The target is a WGR domain-containing protein from Allochromatium humboldtianum.

Target sequence: MFRWIHPTKRRYYIASPIQDLFGDWALVVCWGGLDSHLGGTRTVWAASVSEIERQIAAISRRRQRHGYVEAPARPLS

Starting nanobody, numbered sequentially along its chain: QVQLVESGGGSVQAGGSLRLSCAASGNLSGNYNIGWFRQAPGKEREGVAALRSSDGRTYYADSVKGRFTVSLDNAKNTVYLQMNSLKPEDTALYYCAADRFGPDRYPFTAERIAYWGQGTQVTVSA

Co-folded model of the target and the binder:
Amino acid sequence: MFRWIHPTKRRYYIASPIQDLFGDWALVVCWGGLDSHLGGTRTVWAASVSEIERQIAAISRRRQRHGYVEAPARPLS
Amino acid sequence: QVQLVESGGGSVQAGGSLRLSCAASGNLSGNYNIGWFRQAPGKEREGVAALRSSDGRTYYADSVKGRFTVSLDNAKNTVYLQMNSLKPEDTALYYCAADRFGPDRYPFTAERIAYWGQGTQVTVSA
């Protein structure tokens, strides 16, 4: 699981690589406010693990341009 | 939302065969993943076999490859699990589950499935 936080706007962006039962890879993306249950989710299917890595790198660049910083994985709560 | 009804379990001697049925309340063609899962006493629920109705792709756990076959009868909206060469290790409560497949759907995993039926018991004696 990869996580980005916007510290002043208090928003999050999460990207999680998930392998389905058939062995196919997807990136499940979630976003929202840290103080809210409102947000969205999206699934991005990938042809390979290399494509997953490329998509995460692109997300990281976009999030950092918008003021997000990378954060450690959120503990189980 | 498609509702599913499991049936066809029973007792059989090792080397025997059974066919499980998973009857759906709605049309399974086109956009579904359908899976068979099992849980033996003291063990976690595990995926056994799966079928994607849109392209006919299948999955089998290594422990059942070559012995089990999953299939879909579109006319009856029923998924079958044909179990051949049964072993005592196949003794378990068997469940079916389905979820929509699509570009924005969550990946088909056991953790995603919110509803499990009562299952159908398969008992294989030595």

All structures and binding outcomes here are computed predictions, and none comes from an assay.

## Trial 1

What does Y59W/Y106L/P107G do to the starting design? The binder's Tyr59 rests on target Leu21 and Phe22. In its CDR3 loop, Tyr106 touches target Val28, and Pro107 lies against target Ile18, Asp20, Val28, Thr43 and Trp45.

Predicted affinity falls sharply, and no reliable complex emerges. Glycine lacks proline's rigidity and nonpolar surface, which may matter, but the three mutations cannot be judged separately.

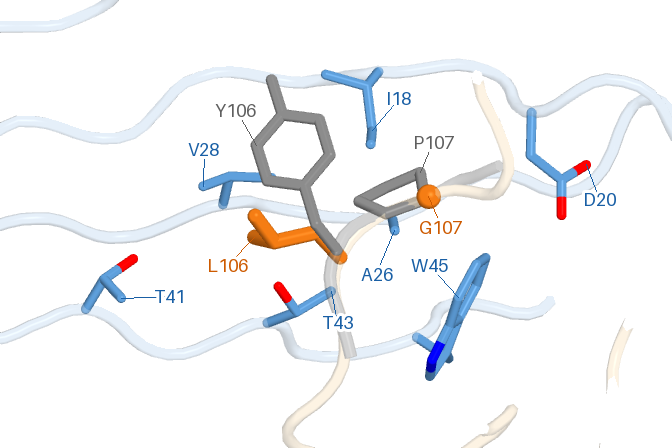
P107G/Y106L near target Ile18, Val28 and Trp45, with old side chains gray, new ones orange and target residues blue. Throughout, dashed lines are the polar contacts of just the one model drawn; the text counts only contacts that most of the models share.

## Trial 2

The binder's Ala50 touches target Phe22, its Phe101 has no steady partner, and its Arg105 backbone hydrogen-bonds to target Thr43. How does A50N/F101L/R105Y fare?

It comes out far behind the start in the prediction, with no dependable placement. A larger, polar asparagine may fit poorly beside the target's aromatic ring.

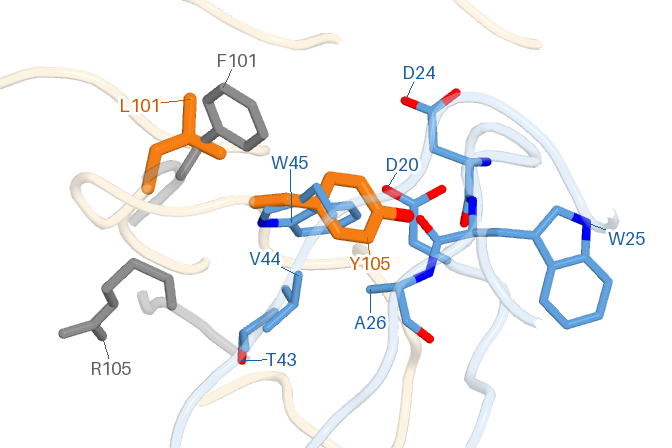
R105Y/F101L laid onto the earlier design's pose, with target Asp24, Thr43 and Trp45.

## Trial 3

What follows from D104E/P107I/F108M? Besides Pro107, this changes the binder's Asp104, which grazes target Thr43, and its Phe108, which meets target Leu21 through packing and a hydrogen bond between backbones.

The set is predicted to be strongly deleterious. The new contacts are uncertain, though more flexible side chains may not reproduce the fit of the two rings.

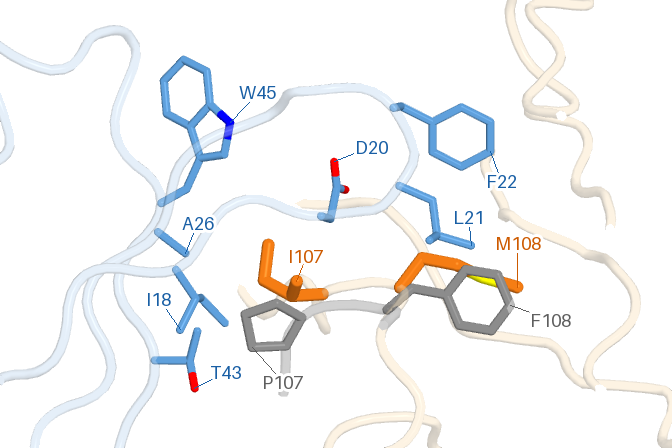
P107I/F108M near target Ile18, Leu21 and Phe22.

## Trial 4

The binder's Arg52, in CDR2, forms salt bridges with target Asp20 and Asp24 and leans on target Phe22. Its Thr109 skims target Ile18, Gln19 and Asp20. What happens when both change along with Tyr59, in R52Y/Y59K/T109W?

Predicted affinity falls steeply, leaving no trustworthy structure. Tyrosine cannot pair with the two carboxylates as a charged arginine does, which is one plausible cause.

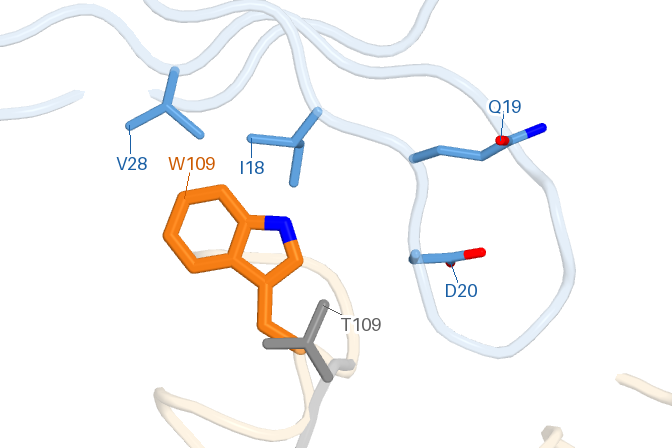
T109W near target Ile18, Gln19 and Asp20.

## Trial 5

R52E/D104E/R105G alters the binder's salt-bridging Arg52 and two of its residues beside target Thr43. Which way does the prediction move?

The variant comes out far behind, without a settled binding mode. Glutamate at position 52 would probably repel the target's aspartates.

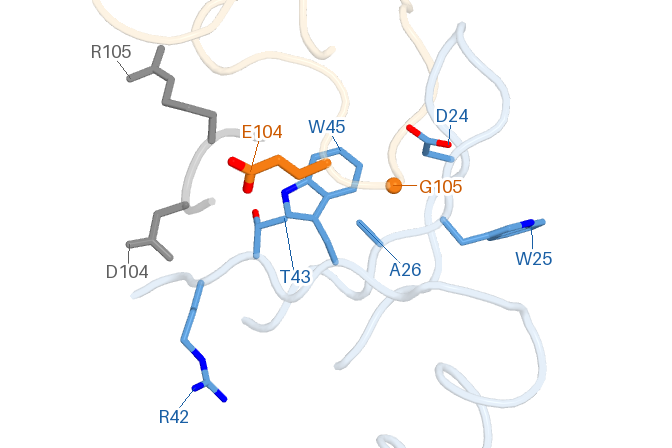
R105G/D104E laid onto the earlier design's pose, with target Arg42, Thr43 and Trp45.

## Trial 6

How about F101L/P107L/F108Y? It replaces the binder's unengaged Phe101, its Pro107 on the target's strands, and its Phe108 against target Leu21.

There is a large fall in predicted affinity, and the binder cannot be placed reliably. Like isoleucine, leucine keeps position 107 nonpolar, so proline's shape may matter beyond its hydrophobicity.

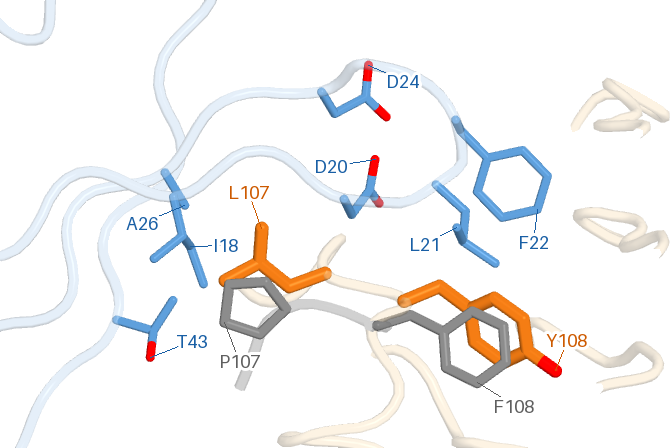
P107L/F108Y near target Ile18, Leu21 and Phe22.

## Trial 7

Consider R52L/R105K/F108I, at binder positions that meet the target's aspartate pair, Thr43 and Leu21, respectively. What should we expect?

The combination is predicted to be highly deleterious. No credible complex is available to inspect, but leucine cannot make salt bridges, and isoleucine offers no flat ring for packing. Either could contribute.

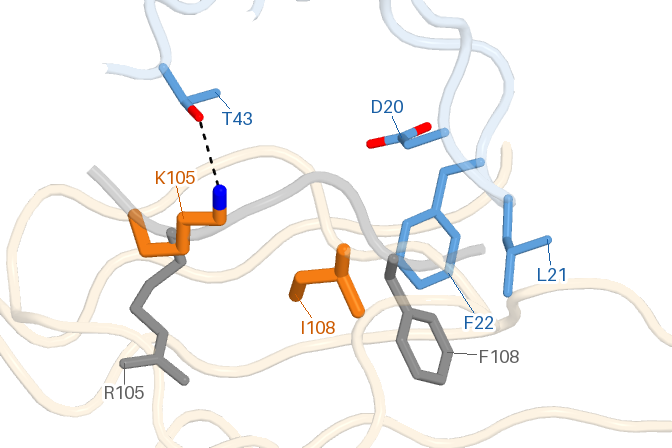
F108I/R105K near target Leu21, Phe22 and Thr43.

## Trial 8

The binder's Asn33, in CDR1, lies against target Phe22, while its Tyr106 and Phe108 cover target Val28 and Leu21. Where does N33V/Y106F/F108K land?

It comes out far behind in the prediction, its position on the target unresolved. Lysine would bring a charge to a nonpolar contact, a likely liability.

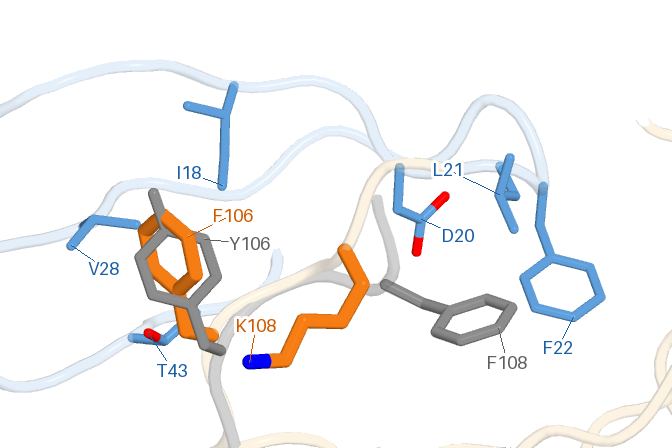
Y106F/F108K near target Leu21, Phe22 and Val28.

## Trial 9

The binder's Arg57 forms a salt bridge with target Asp24, rests on target Phe22 and hydrogen-bonds to that residue's backbone. What comes of R57N/Y59Q/R105I, which also changes Tyr59 on the same target loop and Arg105 by target Thr43?

Predicted affinity falls a long way, and the start remains the best design so far. The geometry is uncertain, but losing a charge and an aromatic ring could loosen the hold on that loop.

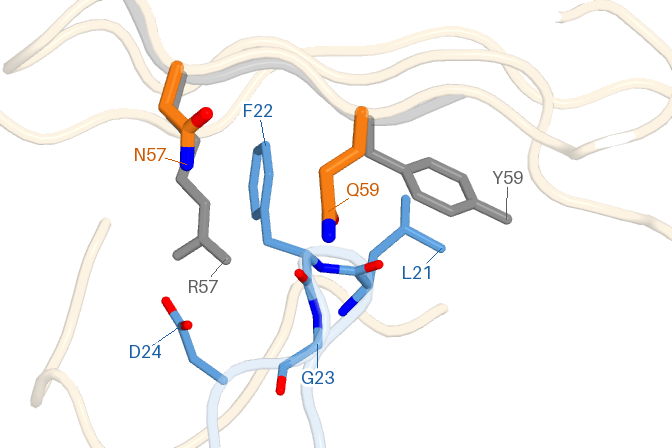
Y59Q/R57N laid onto the earlier design's pose, with target Leu21, Phe22 and Asp24.

## Trial 10

What does L51Y/D55N/R57K do? The binder's Leu51 only brushes target Phe22, its Asp55 has no lasting contact, and its Arg57 engages target Phe22 and Asp24.

Predicted affinity rises, and all three mutations are carried forward. Lys57 keeps the salt bridge and packing but loses the hydrogen bond. Tyr51 remains marginal and Asn55 unengaged, while the binder's Phe101 now settles on target Trp45. That contact may help, as may removing a negative charge from a loop facing acidic residues, but no single mutation can take the credit.

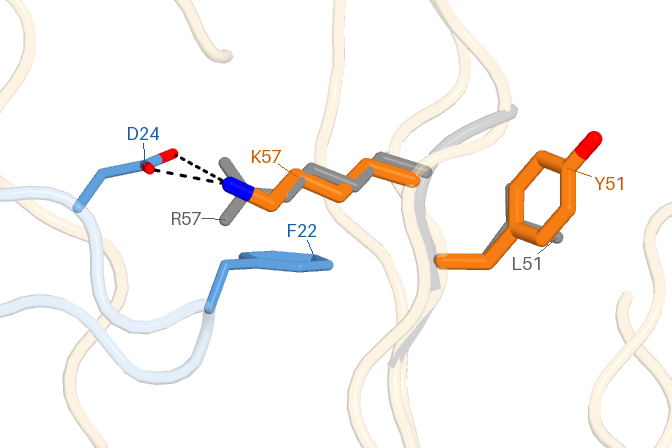
R57K/L51Y near target Phe22 and Asp24.

## Trial 11

On this new background, how does N33L/A50G/F108W perform? The binder's Asn33 and Ala50 both touch target Phe22, and its Phe108 holds target Leu21.

In the prediction it comes out far behind the best design so far, with no convincing docked arrangement. Resizing three side chains may spoil the fit around those two target residues.

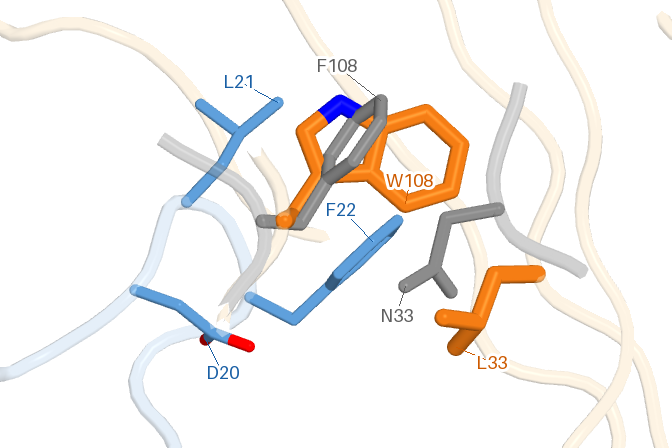
F108W/N33L near target Asp20, Leu21 and Phe22.

## Trial 12

The binder's Arg52 still pairs with the target's aspartates, its Phe101 sits on target Trp45, and its Asp104 has no steady contact. What is the effect of R52L/F101V/D104N?

It is predicted to be severely deleterious. None of the new residues keeps a steady contact. Binder Arg105 trades its bond to target Thr43 for a salt bridge with target Asp24 and packing on target Trp45. Binder Tyr59 and Pro107 lose target Phe22 and Asp20, respectively. The rearrangement apparently cannot replace what is lost.

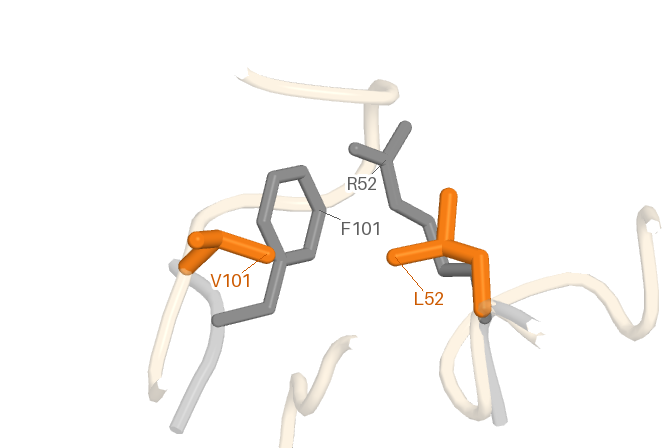
R52L/F101V with the old binder laid onto the new pose and no target residue close enough to draw.

## Trial 13

What about A50I/G102S/Y106H? The binder's Ala50 meets target Phe22, its Gly102 lightly touches target Trp45, and its Tyr106 lies on target Val28.

Predicted affinity falls heavily, and the complex is poorly defined. Asparagine, glycine and isoleucine at position 50 have all accompanied losses, hinting that alanine's methyl group is a close fit.

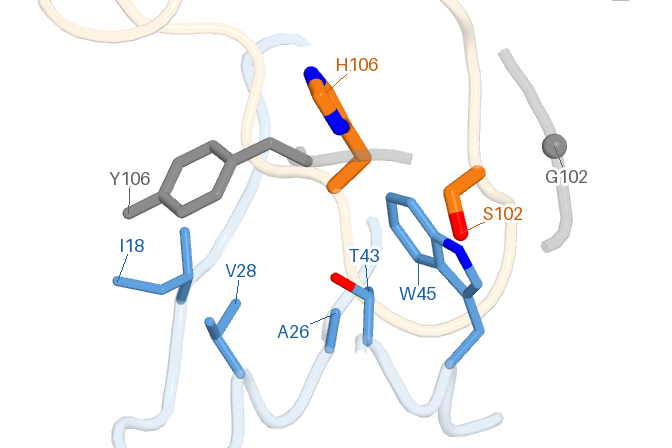
Y106H/G102S laid onto the earlier design's pose, with target Val28, Thr43 and Trp45.

## Trial 14

G102S/Y106F/T109Q changes the binder's ring on target Val28 and its faint contacts with target Trp45 and Ile18 to Asp20. How does the design respond?

It comes out far behind in the prediction, with no secure placement. The earlier contacts do not explain so large a loss.

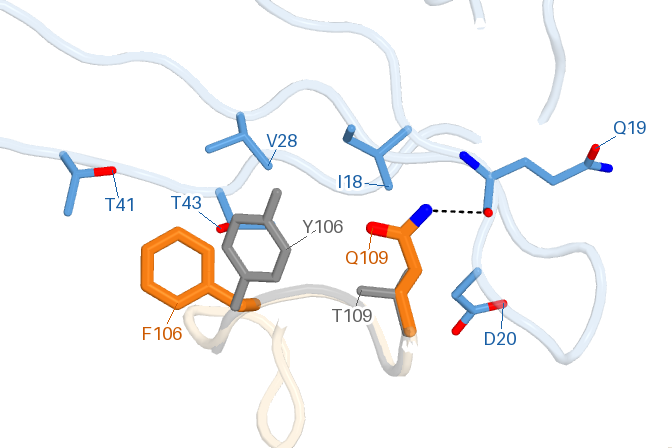
Y106F/T109Q near target Ile18, Asp20 and Val28.

## Trial 15

The binder's Tyr51 grazes target Phe22, while its Arg52 and Lys57 pack there and supply the salt bridges. What does Y51I/R52Y/K57N bring?

A steep fall in predicted affinity follows, and no firm structure results. Removing both positive charges probably leaves target Asp20 and Asp24 without good partners.

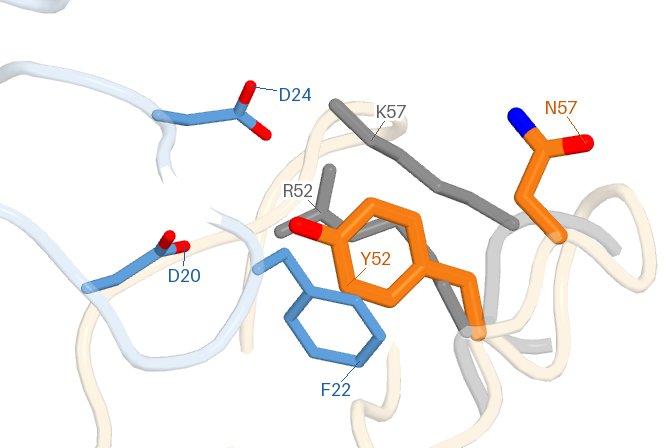
R52Y/K57N laid onto the earlier design's pose, with target Asp20, Phe22 and Asp24.

## Trial 16

How does N33D/R105G/Y106P turn out? The binder's Asn33 touches target Phe22, its Arg105 backbone bonds to target Thr43, and its Tyr106 covers target Val28.

The set is predicted to be beneficial and joins the best design so far. Gly105 keeps the backbone bond, which needs no side chain. Pro106 only brushes target Thr43 and Trp45, and Asp33 stays on target Phe22, close to the like charge of target Asp20. Binder Thr109 and Arg112 gain packing on target Asp20 and Ile18, respectively, while binder Pro107 loses target Asp20 and Trp45. The glycine and proline may reshape CDR3 favorably, though their effect is not isolated.

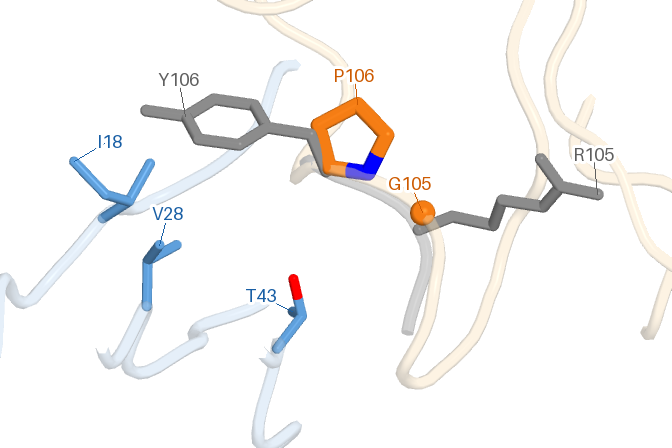
Y106P/R105G near target Ile18, Val28 and Thr43.

## Trial 17

The binder's Pro103 now rests on target Arg42 and bonds backbone to backbone with target Thr43. Its Pro107 covers target Ile18, Val28 and Thr43, and its Phe108 meets target Leu21 and Phe22. What happens with P103N/P107K/F108Y?

Predicted affinity falls sharply, so the mutations are dropped. Tyr108 preserves the old contacts, but Asn103 merely grazes target Trp45, as Lys107 does target Asp20. Binder Gly102 and Gly105 lose their backbone bonds to target Trp45 and Thr43, and binder Pro106 shifts onto target Asp20, Asp24 and Ala26. The replaced prolines probably help hold CDR3 along the target's strand.

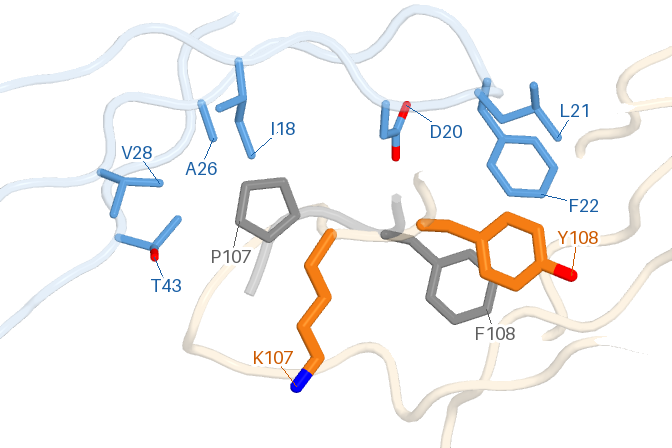
F108Y/P107K near target Ile18, Asp20, Leu21 and Phe22.

## What the predictions favor

The best design overall combines L51Y/D55N/R57K with N33D/R105G/Y106P. It comes out far ahead of the start in the prediction, with a confidently modelled interface.

Final sequence: QVQLVESGGGSVQAGGSLRLSCAASGNLSGNYDIGWFRQAPGKEREGVAAYRSSNGKTYYADSVKGRFTVSLDNAKNTVYLQMNSLKPEDTALYYCAADRFGPDGPPFTAERIAYWGQGTQVTVSA

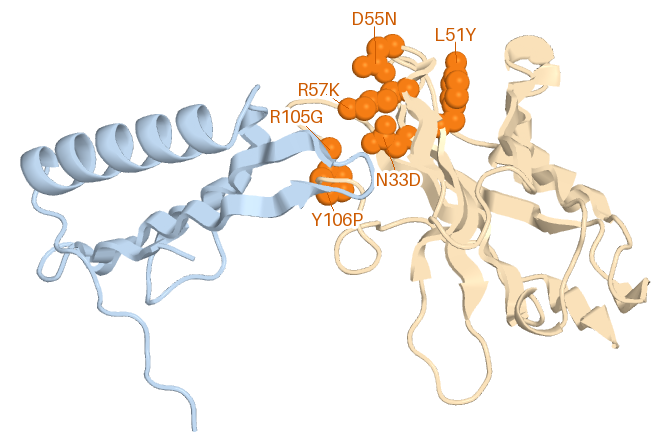
The whole final complex, with the target pale blue, the binder pale orange and side chains that differ from the start as orange spheres.

The predictions favor a snug, largely aromatic surround for target Leu21 and Phe22, built from binder Phe37, Tyr59 and Phe108 with a small alanine at 50. Beside it, target Asp20 and Asp24 call for positive charge: arginine at binder position 52 and lysine or arginine at 57.

Along the target's strands, the favored CDR3 is rich in glycine and proline. Binder Gly102, Pro103 and Gly105 use their backbones to bond with target Thr43 or Trp45. Binder Pro107 covers target Ile18 and Val28, while binder Phe101, Thr109 and Arg112 add packing on target Trp45, Asp20 and Ile18, respectively.

The predictions argue against neutralizing or reversing the charge at binder position 52, resizing Ala50, or replacing Tyr59, Pro107 or Phe108, even with similar residues. Every trial changes three positions together, so these preferences remain inferences from recurring patterns.